# Designing a minibinder against the Sphingomonas HTH marR-type domain-containing protein

Target sequence: MFVEPRWDMLLDLYVARLKELKISVSSLCVAANIPTTTALRHIAELVQHGEIKRTPDPTDQRRAFLDLSDHTFARMNDWIDHCL

Starting binder sequence: MSYLEQAKEAIDDFFRKVKEEGLSSKEAQKLFLKKFKEAMKILKKAKKEGDEDVMEINSAILKFLFNVSRMYPTKENKKILKDFVNNIKKEAQ

Predicted structure:
Amino acid sequence: MFVEPRWDMLLDLYVARLKELKISVSSLCVAANIPTTTALRHIAELVQHGEIKRTPDPTDQRRAFLDLSDHTFARMNDWIDHCL
Amino acid sequence: MSYLEQAKEAIDDFFRKVKEEGLSSKEAQKLFLKKFKEAMKILKKAKKEGDEDVMEINSAILKFLFNVSRMYPTKENKKILKDFVNNIKKEAQ
């Protein structure tokens, strides 16, 4: 399968957002099927560029959740709508 | 072989053949529809059986449709993507 890791991460988060599921940093790293240090670097870049947001779990500070930023989610929806 | 592996194999076969065989847009579209139908049958079976992989199969198919719609941006492919996304949204309610 043709795969670009940052794009795959955005798509995984898009599906999670549609299903109203929370995804942890660790879960996204496992799903990425690349070395964890590389996955964490991509996540940090995506957060820095405002494409995704990281929020600490208020009940367990050892865990953080990832979600698309509202801007990126809206842009991905616009892509789908404009394709029609 | 798990439903997830079966779905991924159908999808991988599409991209492998497009890359290796130099398919025309018409040939790629025909192969896409065949492989998409196969992946959707697998998803349907996984849902019916309550398979633990349903979430990952949905992700694999969405990635497939998104990538195909960018490679071959026809009205048909865009509608397939939109319909699949809308179905995911409906099921989440």

The structures and binding effects described here are computed predictions, and none comes from an experiment.

## Helix 3 and neighboring helix 2

What does L33K do in the binder's helix 2? Predicted binding is essentially unchanged, so the starting sequence remains the working design. Neither leucine nor lysine holds a contact with the target here. A few contacts shift elsewhere, with no apparent net effect.

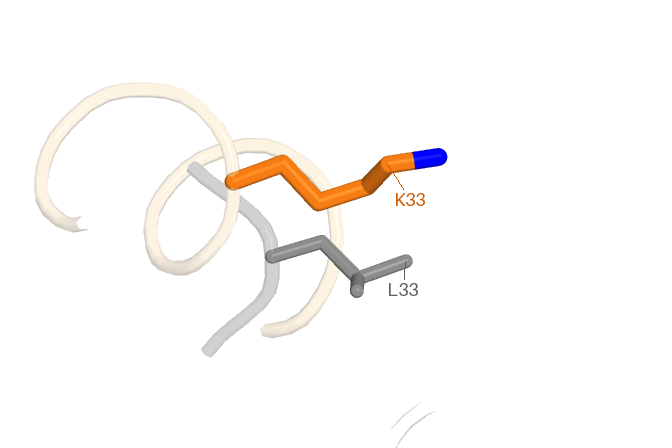
L33K, with the old side chain in gray and the new in orange; target residues, blue in these close-ups, are too distant to appear here. Only one of the repeated predictions is pictured each time, with dashes for its possible hydrogen bonds; a bond that most other predictions lack is treated as absent in the text.

How does N58Q, in helix 3, fare? It gives a predicted gain and joins the working design. The binder's Asn58 only rests against target Lys19, whereas glutamine forms a hydrogen bond to it. The extra methylene probably lets the amide reach a suitable position for that bond.

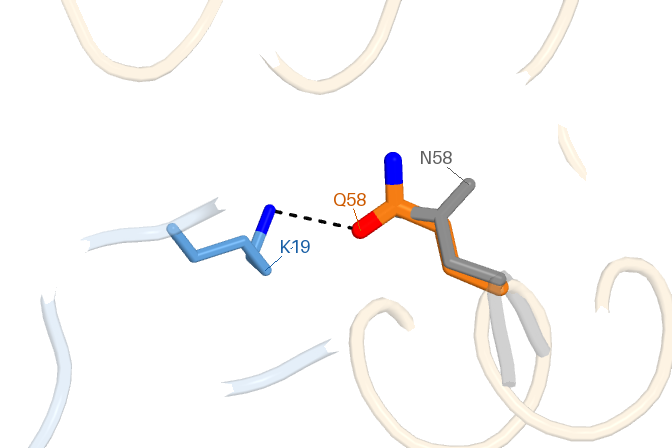
N58Q beside target Lys19.

What follows from S69V, farther along helix 3? This variant brings a predicted gain, and the mutation is kept. Serine lies against target Trp79, while valine meets target Leu84 instead. A nonpolar side chain may suit these hydrophobic neighbors better than a hydroxyl does. Other contacts move too, which blurs the cause: binder Leu62 picks up target Leu11, while binder Asn67 and Arg70 let go of target Trp7.

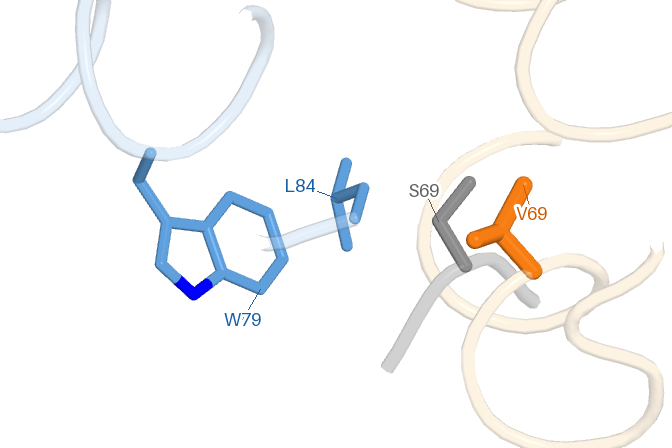
S69V with target Trp79 and Leu84.

How does helix 3 take to K63F? The result is a predicted loss, so lysine stays. Binder Lys63 lies along target Asp8 and Leu11 and forms a salt bridge with target Asp12. Phenylalanine touches target Trp7 and Leu11 but cannot pair with a charge. Removing a positive group from this acidic patch likely costs more than the ring returns.

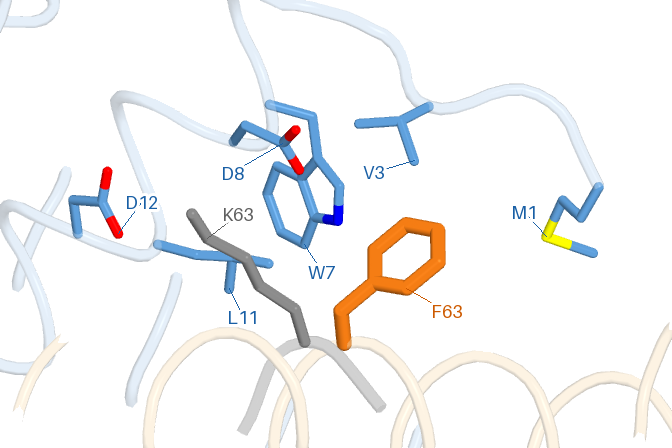
K63F among target residues including Trp7, Asp8, Leu11 and Asp12.

What happens when R70G removes a side chain from helix 3? A predicted gain follows, and glycine enters the working design. Neither residue has a lasting contact with the target, so local contacts do not explain the result. The benefit may be indirect: binder Lys82 now leans on target Leu84 and binder Lys89 hydrogen-bonds to target Asn77, although binder Leu62 loses target Leu11.

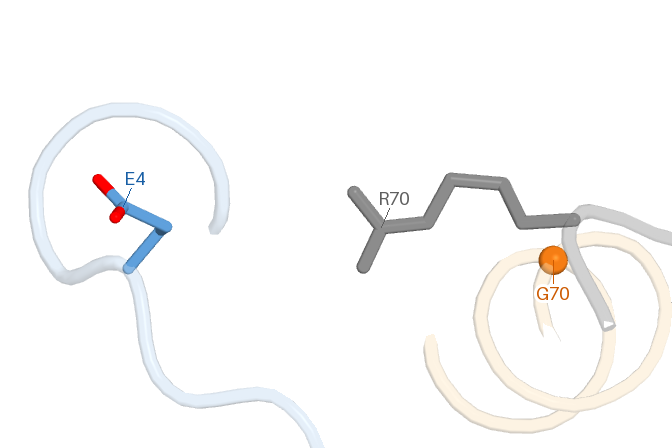
R70G near target Glu4.

## The face formed by helices 3 and 4

What comes of reversing a charge in helix 4 with K82D? The predicted loss is large, and the mutation is dropped. Binder Lys82 sits against target Ile80 and Leu84 and hydrogen-bonds to the latter's backbone. Aspartate gives up these contacts and puts a negative charge near target Asp81, making repulsion a likely cause. The bond from binder Lys89 to target Asn77 also disappears.

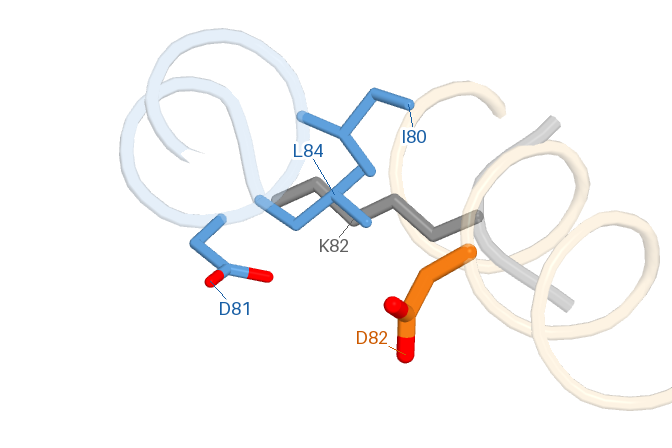
K82D with target Ile80, Asp81 and Leu84.

What is the effect of E56W, early in helix 3? It yields a predicted gain and is carried forward. Glutamate has no stable partner on the target, but tryptophan spreads across target Asp12, Ile23, Ser27 and Ala31. Its broad ring plausibly helps by covering surface the binder had left unused. Nearby, binder Ser59 settles against target Asp12 and Val15, and binder Leu62 regains target Leu11.

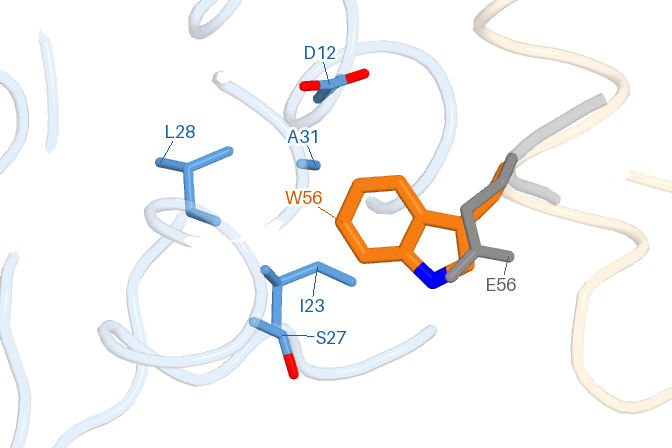
E56W with target Asp12, Ile23, Ser27, Leu28 and Ala31.

Does Q58D, in helix 3, alter predicted binding? It comes out about level, and the working design keeps Gln58. Glutamine touches and hydrogen-bonds to target Lys19, while aspartate forms a salt bridge with it. Either polar interaction seems to serve. Since aspartate is as short as the original asparagine, engaging the lysine probably matters more than length itself.

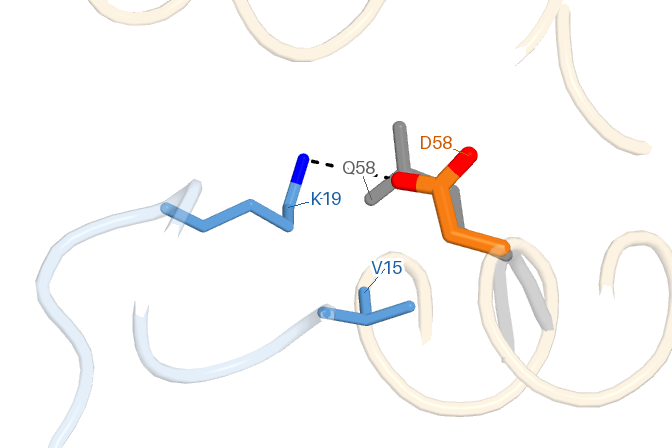
Q58D with target Val15 and Lys19.

Where does K82M, in helix 4, leave the design? Predicted binding holds steady, and lysine is retained. Methionine still touches target Leu84 but lacks the backbone hydrogen bond and the contact with target Ile80. Lysine's charge and bond thus look dispensable, which suggests that aspartate's trouble lies mainly in its negative charge.

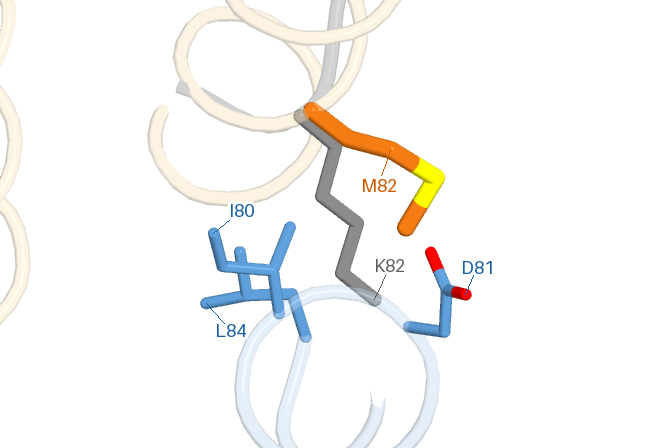
K82M with target Ile80, Asp81 and Leu84.

## Along helix 4 and around the interface

What does the charge reversal K75E do near the start of helix 4? There is no clear predicted gain or loss, and the variant is set aside. Neither side chain engages the target consistently. Unlike aspartate at binder position 82, this new acid has no evident target charge to oppose it.

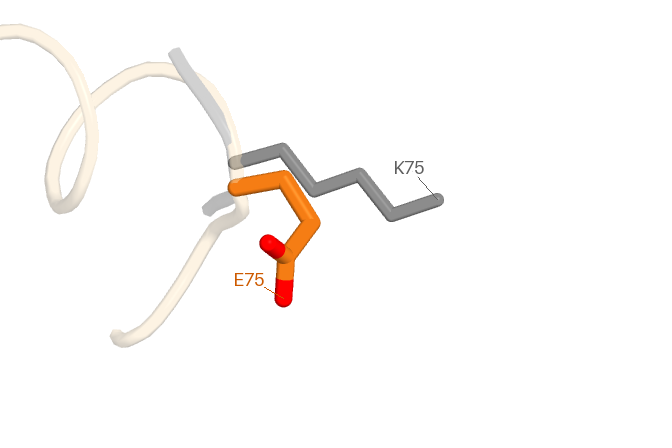
K75E, with no target residue near enough to draw.

How does A92L fare at the far end of helix 4? The prediction stays about the same, so alanine remains. Binder Ala92 only grazes target Leu18 and Lys19, while leucine makes fuller contact with target Lys19 and Glu20. Binder Glu91 also gains a salt bridge to target Lys19. These additions may be too peripheral to count for much.

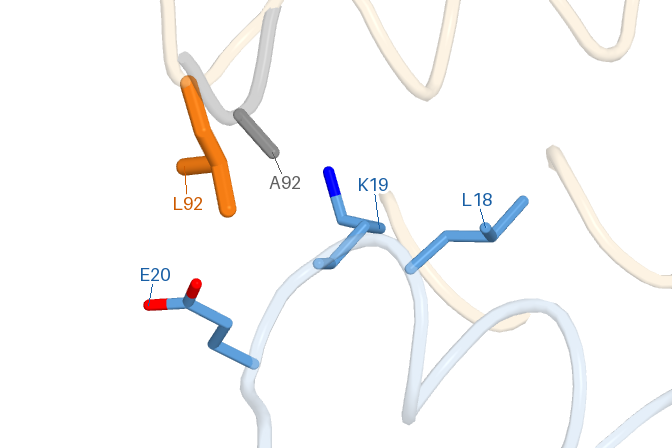
A92L with target Leu18, Lys19 and Glu20.

What happens with V85F, in the middle of helix 4? This variant suffers a large predicted loss and is discarded. Binder Val85 fits against target Tyr14 and Ile80. Phenylalanine keeps both and adds target Leu18, but binder Leu62 parts from target Leu11 and Tyr14, and binder Lys78 from target Leu84. The ring probably disturbs the fit of the surrounding interface.

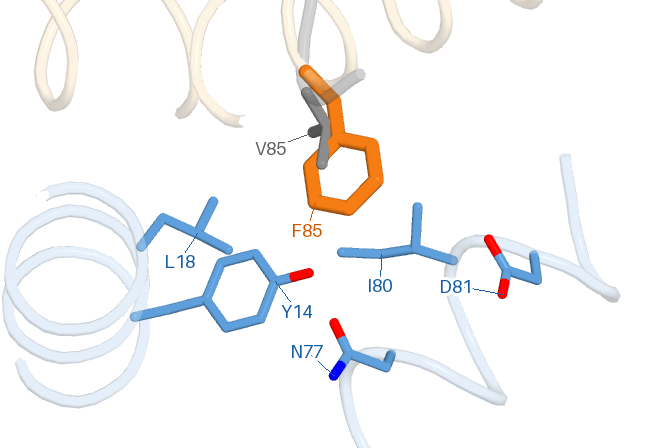
V85F among target residues including Tyr14, Leu18 and Ile80.

Does K37E, in helix 2, move the prediction? It makes no appreciable difference, and the working design is left as it is. Neither lysine nor glutamate maintains contact with the target, so the reversed charge presumably has little there to act on.

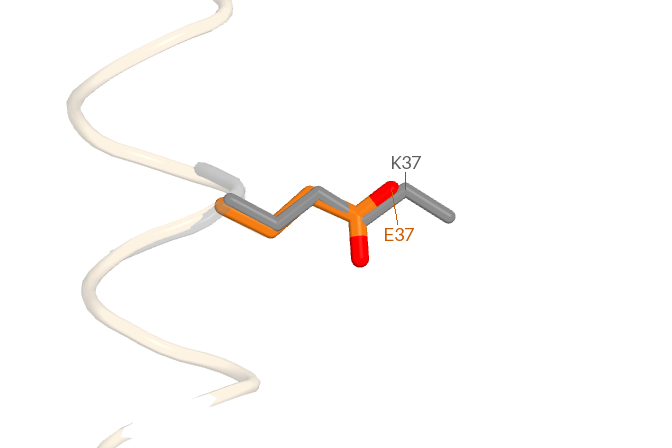
K37E, with no target residue within drawing range.

What does A92D bring to the end of helix 4? Its predicted effect is neutral, and it is not adopted. Alanine brushes target Leu18 and Lys19, and aspartate only skims the lysine, without forming a salt bridge. With small, hydrophobic and acidic residues all faring alike, binder position 92 appears permissive.

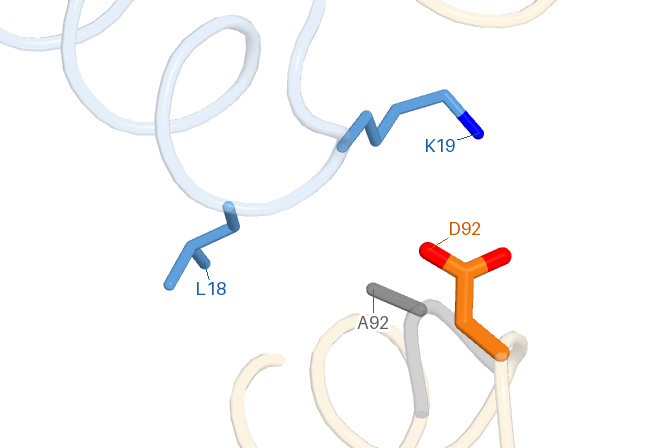
A92D with target Leu18 and Lys19.

How does K82V, in helix 4, compare with the working design? The two are about even in predicted binding, so lysine stays. Valine holds on to target Ile80 but loses both the packing and the backbone bond with target Leu84. Valine and methionine each preserve some hydrophobic contact without adding a negative charge, which may be all this position requires.

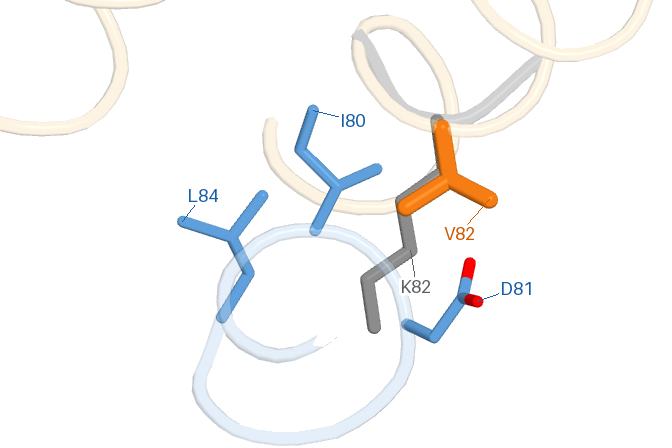
K82V with target Ile80, Asp81 and Leu84.

What results from K89R, which keeps a positive charge on helix 4? No real predicted change emerges, and the mutation is not carried forward. Binder Lys89 touches target Leu18 and hydrogen-bonds to target Asn77. Arginine keeps that bond, adds another to target Tyr14 and forms a salt bridge with target Asp81, but leaves the leucine. Lost packing and the cost of stripping water from polar groups may offset the new bonds.

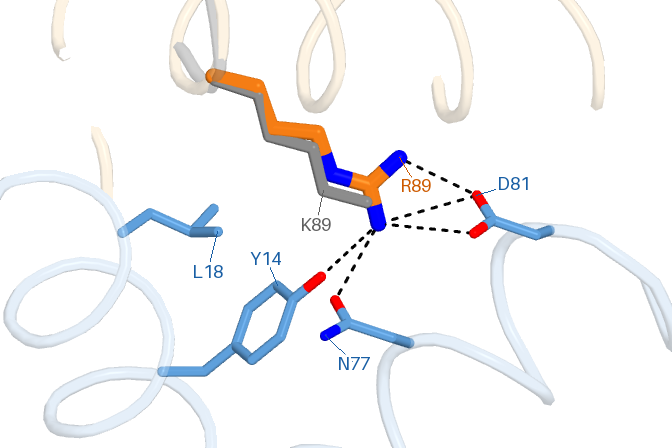
K89R with target Tyr14, Leu18, Asn77 and Asp81.

How does the middle of helix 4 respond to V85W? It shows a predicted loss, and valine is kept. Tryptophan touches target Tyr14 and Ile80, as valine does, and adds a hydrogen bond to the tyrosine. However, binder Leu62, Lys82 and Lys89 lose their respective contacts with target Tyr14, Ile80 and Asn77. Crowding again seems likely, though size alone cannot explain why the smaller phenylalanine does more harm.

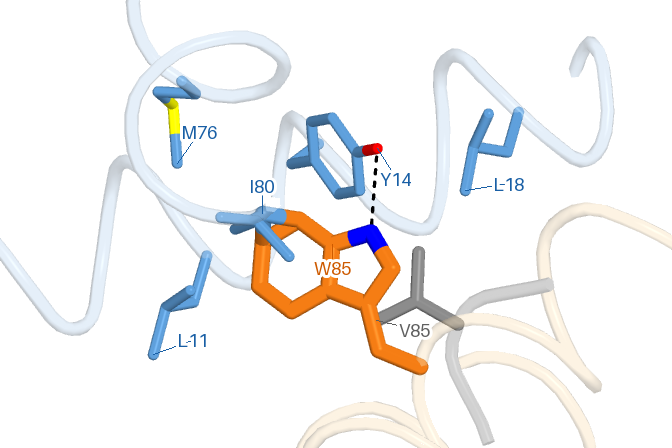
V85W with target Leu11, Tyr14, Leu18, Met76 and Ile80.

## The whole interface

The best design carries E56W+N58Q+S69V+R70G. It shows a large predicted gain over the start, and its interface is modelled with confidence.

Final binder sequence: MSYLEQAKEAIDDFFRKVKEEGLSSKEAQKLFLKKFKEAMKILKKAKKEGDEDVMWIQSAILKFLFNVVGMYPTKENKKILKDFVNNIKKEAQ

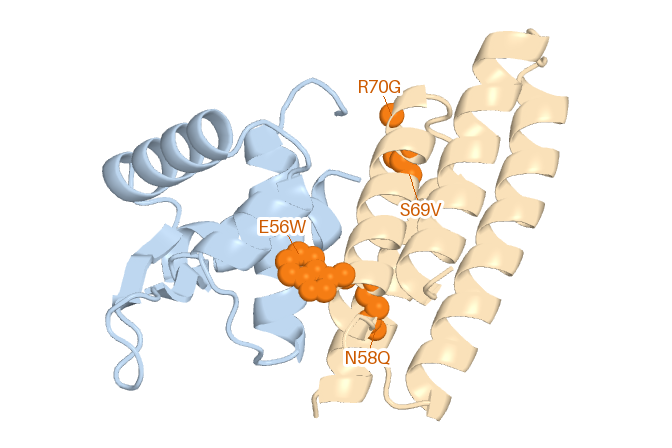
The final complex, with the target in pale blue, the binder in pale orange and the side chains changed by E56W+N58Q+S69V+R70G as orange spheres.

The predictions favor a binder whose helices 3 and 4 cover the target's hydrophobic surface. Binder Leu62, Phe66, Leu81, Val85 and Ile88 together meet target Trp7, Leu11, Tyr14, Leu18, Ile80 and Leu84. Binder Met55 and a broad aromatic side chain at position 56 extend that coverage around target Ile23.

Alongside this packing, the models prefer lysine at binder position 63 to pair with target Asp12, and a polar partner for target Lys19 at binder position 58, either glutamine or aspartate. They also favor binder Val69 and Gly70, perhaps indirectly, since neither is among the final interface contacts. Binder position 82 accepts lysine, methionine or valine, position 89 takes lysine or arginine, and the mutations tried at 33, 37, 75 and 92 make little difference.

The predictions argue against an acid at binder position 82 beside target Asp81, against trading the binder's Lys63 salt bridge for a phenyl ring, and against bulky aromatics at binder position 85, where compact valine appears to let the neighboring contacts form.